Researcher: The target is 4a-hydroxytetrahydrobiopterin dehydratase from Deinococcus: MTYDPRMGYDPDRKLSDGDVQARKPAGWWGDDGRLWREVTFDSYQAGVDFAVRVAALAEEQNHHPDIFIFYRRVRLNYFTHDAGGVTERDIQGAGAVNGLLGE

The starting antibody Fv is: VH: QVQLVQSGAEVKKPGSSVKVSCKASGYTFTDDYINWVRQAPGQGLEYLGIIYPEYGPTNYNEKFKGRVTITADKSTSTAYMELSSLRSEDTAVYYCARNRTTASPGGFGLPVWGQGTMVTVSS VL: DVVMTQSPLSLPVTLGQPASISCRSSQSLKYGTGPSQLYWFQQRPGQSPRRLIYQASKRDSGVPDRFSGSGSGTDFTLKISRVEAEDVGVYYCMQGLYDLYTFGQGTKLEIK

Predicted starting complex, target first:
Amino acid sequence: MTYDPRMGYDPDRKLSDGDVQARKPAGWWGDDGRLWREVTFDSYQAGVDFAVRVAALAEEQNHHPDIFIFYRRVRLNYFTHDAGGVTERDIQGAGAVNGLLGE
Amino acid sequence: QVQLVQSGAEVKKPGSSVKVSCKASGYTFTDDYINWVRQAPGQGLEYLGIIYPEYGPTNYNEKFKGRVTITADKSTSTAYMELSSLRSEDTAVYYCARNRTTASPGGFGLPVWGQGTMVTVSS
Amino acid sequence: DVVMTQSPLSLPVTLGQPASISCRSSQSLKYGTGPSQLYWFQQRPGQSPRRLIYQASKRDSGVPDRFSGSGSGTDFTLKISRVEAEDVGVYYCMQGLYDLYTFGQGTKLEIK
Repeated sequence: MTYDPRMGYDPDRKLSDGDVQARKPAGWWGDDGRLWREVTFDSYQAGVDFAVRVAALAEEQNHHPDIFIFYRRVRLNYFTHDAGGVTERDIQGAGAVNGLLGE
Repeated sequence: QVQLVQSGAEVKKPGSSVKVSCKASGYTFTDDYINWVRQAPGQGLEYLGIIYPEYGPTNYNEKFKGRVTITADKSTSTAYMELSSLRSEDTAVYYCARNRTTASPGGFGLPVWGQGTMVTVSS
Repeated sequence: DVVMTQSPLSLPVTLGQPASISCRSSQSLKYGTGPSQLYWFQQRPGQSPRRLIYQASKRDSGVPDRFSGSGSGTDFTLKISRVEAEDVGVYYCMQGLYDLYTFGQGTKLEIK
């Protein structure tokens, strides 16, 4: 979660676009500035329930997407403001969301 | 019933382009991703790229970048794959296949495929 | 790129005998705590691919229970407990975790 210099790894560093394209989870779109995904549902309430699960996941990870709830459709945006783009935390967040979708 | 119906077989000369269509029915076209996969005679499956028709973004296999263009027309529920600068090695059956954007088990990972479109490139 | 490697590439089998196909991914197909994003397809001669197994081990509707998938992470197996004549075709694994899905080379199953 936090940077560990002994491992030569900084999860809060902005990724290059090449790294983002190679590593973004399936179903996600974007570039090194932002990842996004949109999911549809059979009902409005199902979308709200999903958004609540995403929020809980975000609290566990201490890394939060923007969540947009539309009629039977939820859009998620991941980006790391302090890094000015997509970081490892955004990649992991997006992947964990796919896990919530059973993917 | 979900179906993907593709355009008919094509014979093309080297250096030309081909545009294959894939018409969707039985579901909301803009709620899915449309993928394109090809298969040369006697060979395996090769992934070309994907589009999210609702907003239009695409992602292409690097091998085909610059020669492949995937588009969608929401008003006709039809996706298109265009391959330019054709070579004999582009002779293949071209498939469209879909994933769903819905939160549903089994909707991801290409559960539905079109019938395929044979494209033959010969002089 | 995630490379998917199948073995064997050719699989002659006697009717009624078991068959086993291996698939290895160059990267783990798990992300977080979710299921492995590994898919198995069957392509009978002259037909489009048909999905058999999703998420490594789950059978699609209408797929006979003699087909089973197993494995996690990087190593996966498709098994047919008793091969029937209708099982002739080419079998592919595919990773679906990362964009730009990638397929294994295919395993051609034939009745000897």

Where do they meet?

Modeller: All structures and outcomes here are computed predictions, with no experimental measurement behind them. HC and LC mark the antibody's heavy and light chains, each numbered sequentially; unmarked residues are the target's.

The site centres on the loop from Lys24 to Trp29 and the strand from Trp36 to Thr40. HC Tyr33, Ile50, Tyr52 and Pro57 gather around Trp29, CDR-H3 meets Thr40 and Phe41, and CDR-L3 lies along Arg23 to Ala26.

Researcher: What does HC D31Y/T58I/A103M do?

Modeller: HC Asp31 grazes Thr40, HC Thr58 grazes Trp29, and HC Ala103 pairs backbones with Thr40 while touching Phe41. The trial is expected to hurt badly, leaving no reliable pose. Methionine may be too bulky, but no edit is isolated.

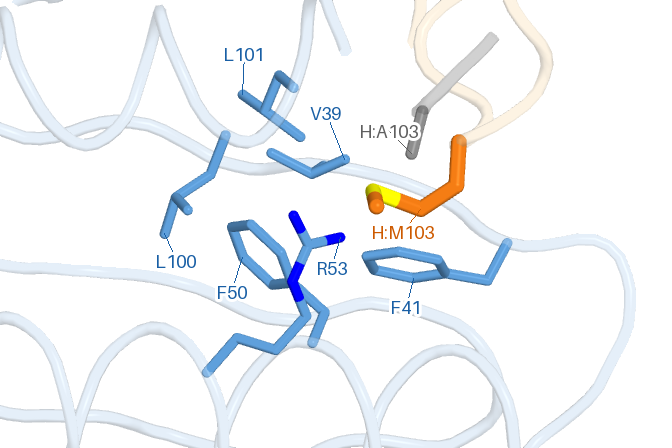
HC A103M near Val39 and Phe41, with the old side chain gray, the new orange and target residues blue. Each close-up shows one of several predicted models, with close polar atoms joined by dashes; the text counts only contacts that most of the models share.

Researcher: And HC Y33E/Y55R with LC L97Y?

Modeller: HC Tyr33 contacts Gly27 and Trp29. HC Tyr55 rests on Trp36 and hydrogen-bonds to Glu38, Arg73 and Arg75, while LC Leu97 pairs backbones with Ala26. These edits are predicted to destabilize the complex greatly. No dependable pose emerges, though the target's arginines might repel HC Arg55.

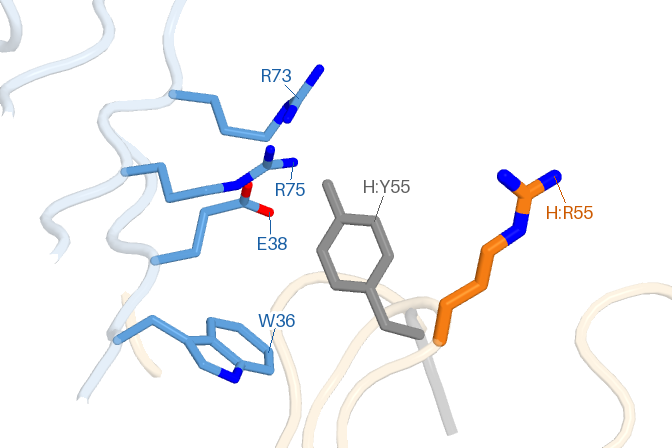
HC Y55R overlaid on the parent pose, near Glu38, Arg73 and Arg75.

Researcher: What about HC Y33E alone?

Modeller: The tyrosine lies against Gly27 and Trp29 and hydrogen-bonds to the Gly27 backbone. Glutamate is expected to hurt severely, with no credible pose. A charged, shorter side chain probably cannot replace the ring's packing.

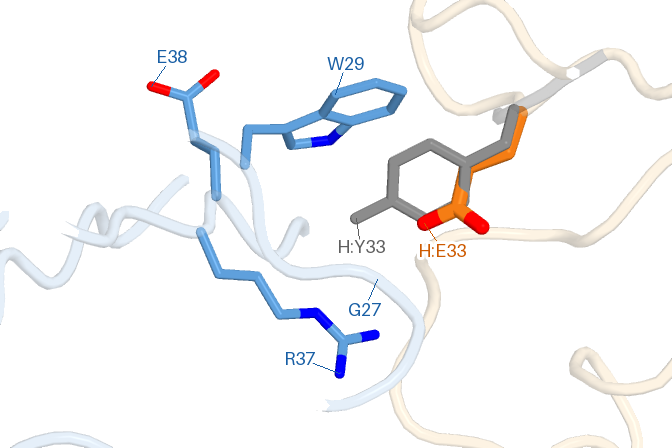
HC Y33E overlaid on the parent pose, near Gly27 and Trp29.

Researcher: HC P57S/T102I with LC G96N?

Modeller: HC Pro57 touches Trp29 and Trp36, HC Thr102 touches Thr40, and LC Gly96 skims Ala26. Strong destabilization is predicted, and the pose is uncertain. Losing the proline's packing or the glycine's flexibility could be responsible.

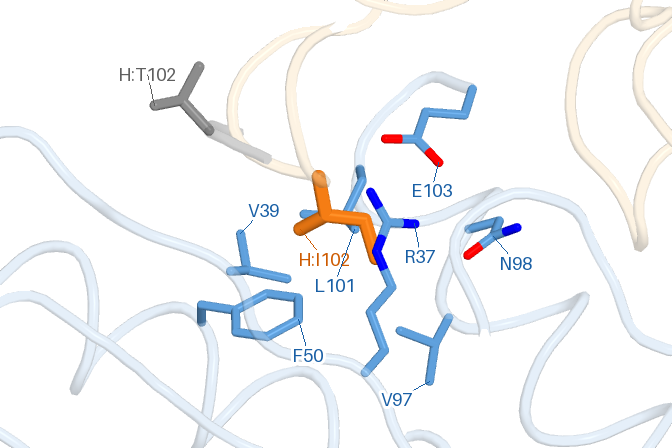
HC T102I overlaid on the parent pose, near Arg37 and Val39.

Researcher: How does LC Q37I fare?

Modeller: LC Gln37 has no consistent target contact. The edit is expected to hurt greatly and yields no reliable pose, which the contacts do not explain.

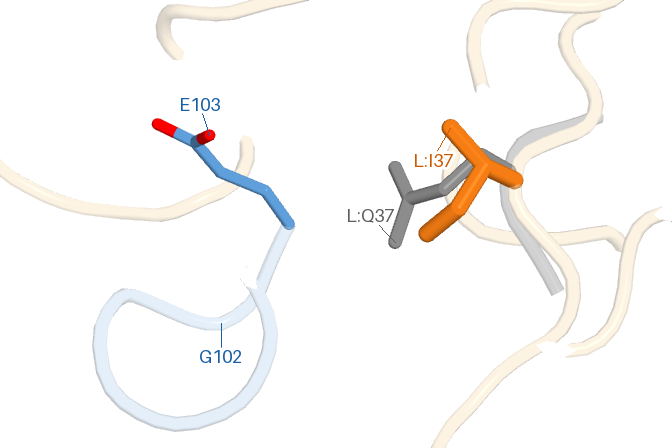
LC Q37I overlaid on the parent pose, near Gly102 and Glu103.

Researcher: And HC Y55Q?

Modeller: The tyrosine contacts Trp36, Glu38, Arg73 and Arg75. Glutamine is predicted to stabilize the complex, so this becomes the parent sequence for further edits. It keeps the Trp36 packing and Glu38 hydrogen bond, while HC Tyr33 gains a bond to Trp29 and LC Gln55 engages Glu103. Those gains may outweigh the lost arginine bonds.

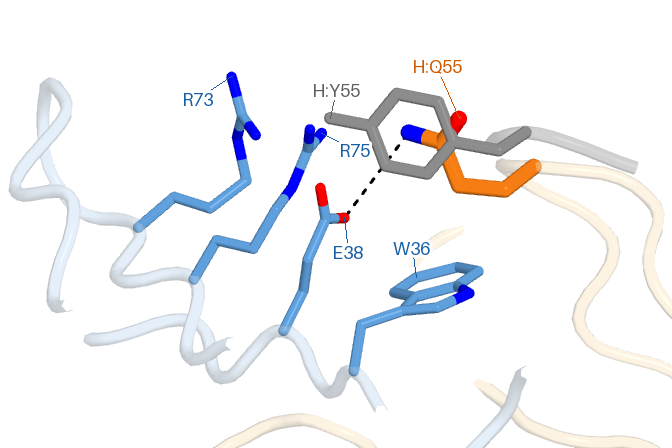
HC Y55Q beside Trp36, Glu38, Arg73 and Arg75.

Researcher: What about HC Y33T/G106L with LC D99L?

Modeller: HC Tyr33 holds Gly27 and Trp29, HC Gly106 brushes Gly102 and Glu103, and LC Asp99 forms a salt bridge and backbone bond with Lys24. The set is expected to hurt badly. No trustworthy pose remains, and the missing tyrosine ring is a plausible cause.

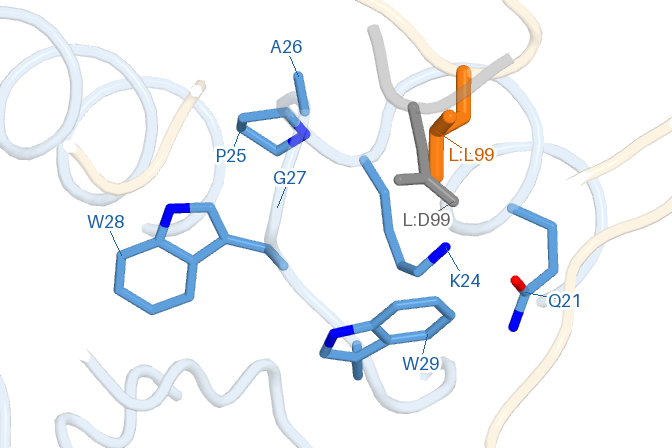
LC D99L overlaid on the parent pose, near Lys24 and Trp29.

Researcher: HC E54L/Q55Y/T101I?

Modeller: HC Glu54 has no lasting contact, HC Gln55 meets Trp36 and Glu38, and HC Thr101 bonds to Thr40 through backbone and side chain. The combination is expected to help and becomes the parent sequence. HC Leu54 still lacks steady contact, HC Tyr55 adds packing against Glu38, HC Ile101 keeps only the backbone bond, and HC Pro57 leaves Trp36. Since glutamine earlier outranked tyrosine, the gain may come from the other edits, though the contacts do not show how.

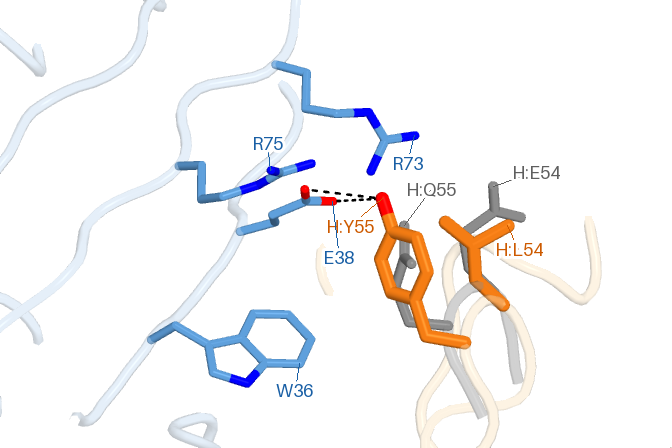
HC E54L/Q55Y with Trp36, Glu38, Arg73 and Arg75.

Researcher: And HC Y52A/F108Y with LC L97Y?

Modeller: HC Tyr52 contacts Trp29, Trp36 and Glu38; HC Phe108 sits against Ala26, Gly27, Arg37 and Glu103; LC Leu97 bonds to Ala26. This trial is predicted to destabilize the complex greatly. The pose shifts: HC Ala52 touches only Trp29, and HC Tyr108 touches Gly27 and bonds to Arg37. LC Tyr97 keeps the Ala26 bond, but LC Asp99 loses its backbone bond to Lys24. Reduced aromatic packing is a likely contributor.

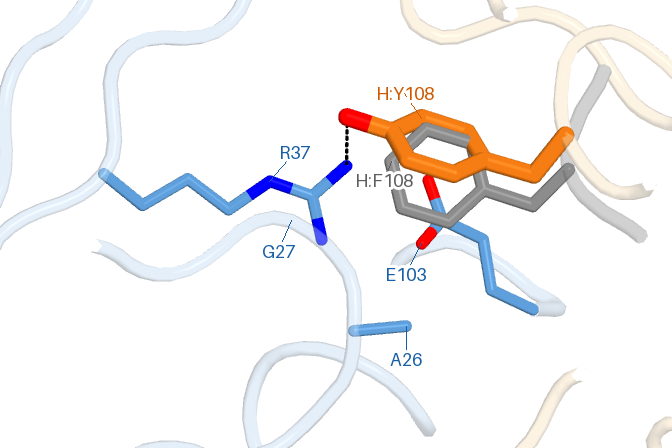
HC F108Y among Ala26, Gly27, Arg37 and Glu103.

Researcher: What of HC Y33E/T102R with LC L97Y?

Modeller: HC Tyr33 bonds to Gly27 and Trp29, HC Thr102 to Thr40, and LC Leu97 to Ala26. The edits are expected to hurt severely, with no credible pose. HC Y33E may suffice, given its effect alone.

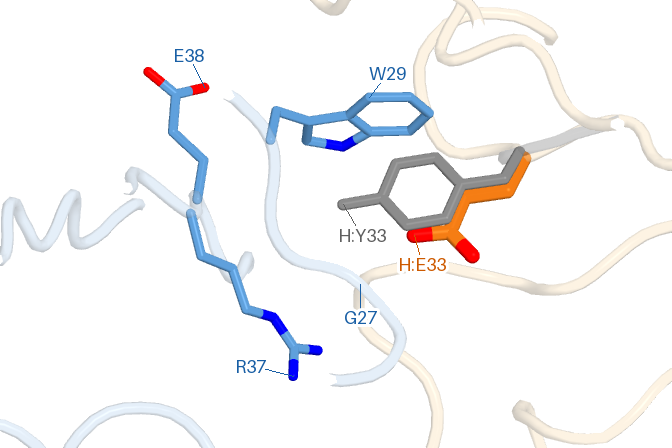
HC Y33E overlaid on the parent pose, near Gly27, Trp29 and Glu38.

Researcher: HC T102I with LC L97Y/D99H?

Modeller: HC Thr102 bonds to Thr40 and LC Leu97 to Ala26, while LC Asp99 salt-bridges Lys24. The trio is predicted to stabilize the complex and becomes the parent sequence.

HC Ile102 trades hydrogen bonds for packing against Thr40 and Phe41, and LC Tyr97 retains the backbone bond. LC His99 gives up the salt bridge but keeps its other Lys24 contacts, lies against Gly27 and Trp29, and bonds to the Gly27 and Trp28 backbones. HC Asn59 gains bonds to Gln21 and Lys24, and LC Tyr31 to Ala26. A closer fit along the loop may explain this, though the edits cannot be credited separately.

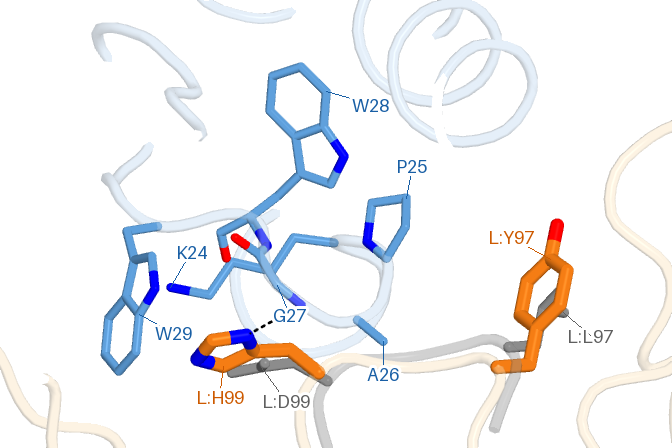
LC L97Y/D99H along the loop from Lys24 to Trp29.

Researcher: How about HC Y33L/I51M/I102Y?

Modeller: HC Tyr33 holds Gly27 and Trp29, HC Ile51 grazes Trp29, and HC Ile102 contacts Thr40 and Phe41. A large destabilization is predicted, without a dependable pose. Leucine cannot supply the tyrosine's hydrogen bonds, which may contribute.

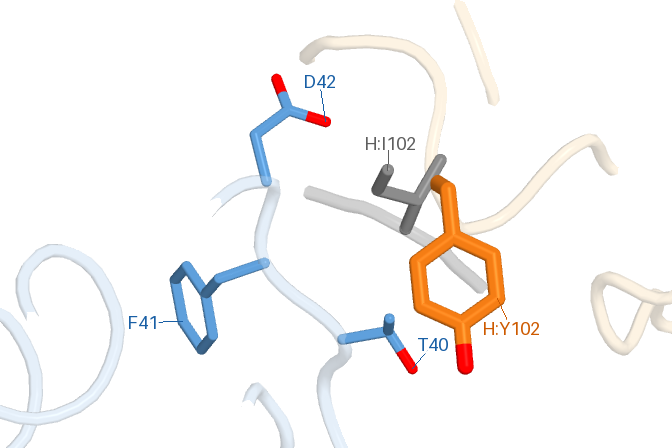
HC I102Y overlaid on the parent pose, near Thr40, Phe41 and Asp42.

Researcher: And HC N59V?

Modeller: The asparagine hydrogen-bonds to Gln21 and Lys24. Valine is expected to hurt. It leans on Trp29, and LC His99 gains contact with Ala26, but this packing apparently cannot replace the amide's bonds.

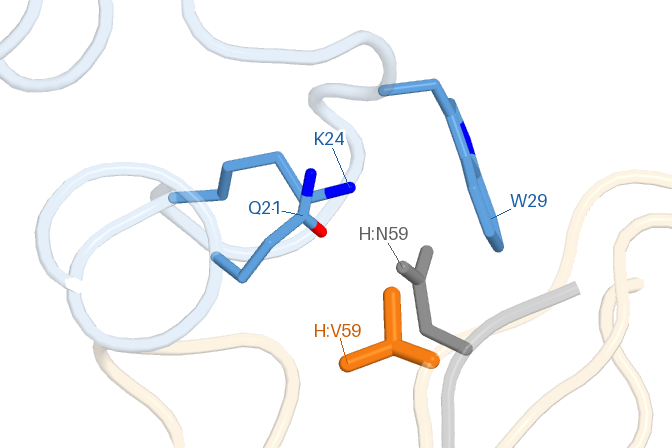
HC N59V with Gln21, Lys24 and Trp29.

Researcher: What does LC G96Y do?

Modeller: The glycine only skims Ala26. Tyrosine is predicted to destabilize the complex greatly. It contacts Ala26 and bonds to the Gly27 backbone, but HC Asn59 loses Gln21, HC Ile102 loses Phe41, and LC Tyr31 loses its Ala26 bond. The added bulk probably disturbs the wider fit.

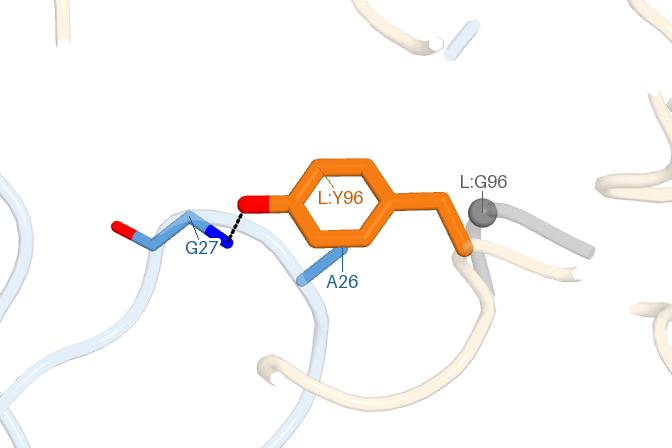
LC G96Y beside Ala26 and Gly27.

Researcher: HC Y33T/Y55W/N59W?

Modeller: HC Tyr33 bonds to Gly27 and Trp29, HC Tyr55 to Glu38 and Arg75, and HC Asn59 to Gln21 and Lys24. Replacing them is expected to hurt badly. No reliable pose results, perhaps because several polar anchors change together.

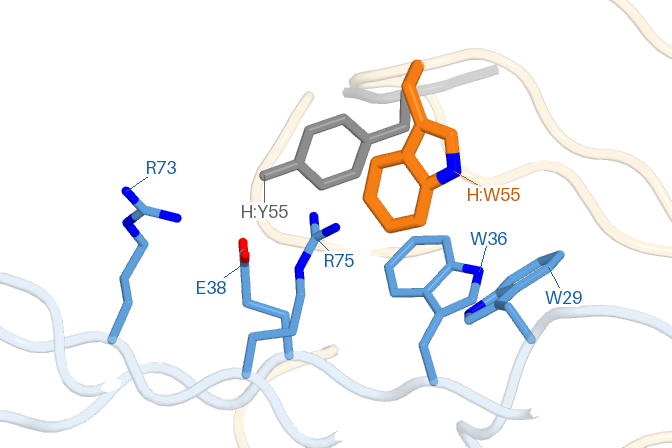
HC Y55W overlaid on the parent pose, near Trp36, Glu38 and Arg75.

Researcher: And HC I50F/S104Y with LC Y98A?

Modeller: HC Ile50 touches Trp29, HC Ser104 brushes Glu103, and LC Tyr98 rests against Arg23. Severe destabilization is predicted, with the pose unresolved. Crowding by the new rings or lost Arg23 packing could explain it.

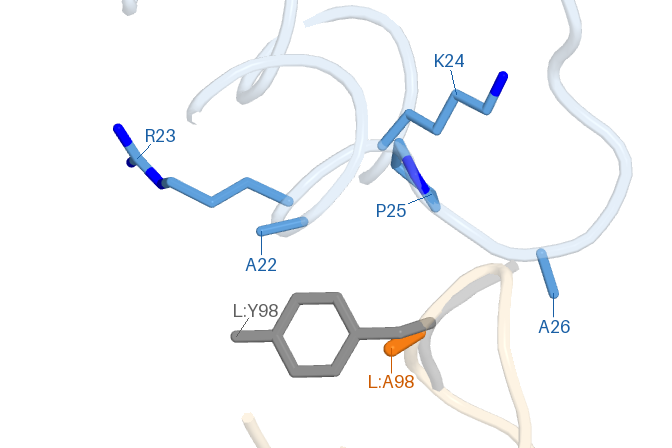
LC Y98A overlaid on the parent pose, near Arg23 and Lys24.

Researcher: Which design ranks highest?

Modeller: The one carrying HC E54L/T101I/T102I and LC L97Y/D99H, predicted to form a far more stable complex than the start: VH: QVQLVQSGAEVKKPGSSVKVSCKASGYTFTDDYINWVRQAPGQGLEYLGIIYPLYGPTNYNEKFKGRVTITADKSTSTAYMELSSLRSEDTAVYYCARNRIIASPGGFGLPVWGQGTMVTVSS VL: DVVMTQSPLSLPVTLGQPASISCRSSQSLKYGTGPSQLYWFQQRPGQSPRRLIYQASKRDSGVPDRFSGSGSGTDFTLKISRVEAEDVGVYYCMQGYYHLYTFGQGTKLEIK

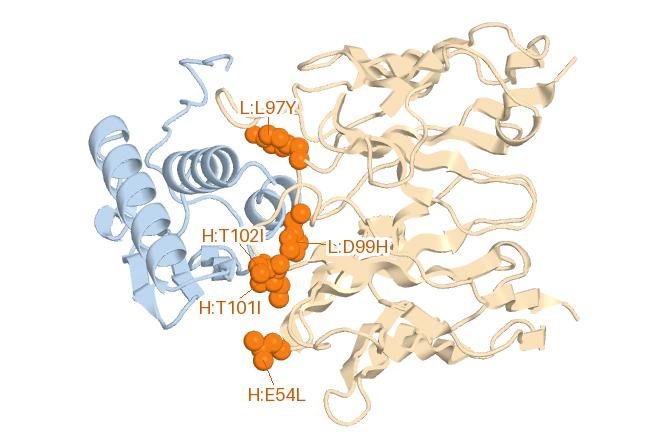
The final complex, with the target pale blue, the binder pale orange and side chains differing from the start as orange spheres.

Researcher: What does this target want from a binder?

Modeller: The predictions favor aromatic and nonpolar packing around Trp29 and Trp36, plus hydrogen bonds to the loop backbone. Single edits support tyrosine at HC 33 against Gly27 and Trp29, asparagine at HC 59 for Gln21 and Lys24, and keeping LC Gly96 and LC Gln37. HC 55 accepts glutamine or tyrosine, both of which touch Trp36 and bond to Glu38.

Combined edits suggest, less firmly, aromatic rings at HC 52 and HC 108, isoleucine at HC 102 beside Phe41, and histidine at LC 99 along the loop. The predictions argue against removing the HC Tyr33 ring, trading the HC Asn59 bonds for nonpolar contact, or adding bulk at LC 96, where new local contacts come with losses elsewhere.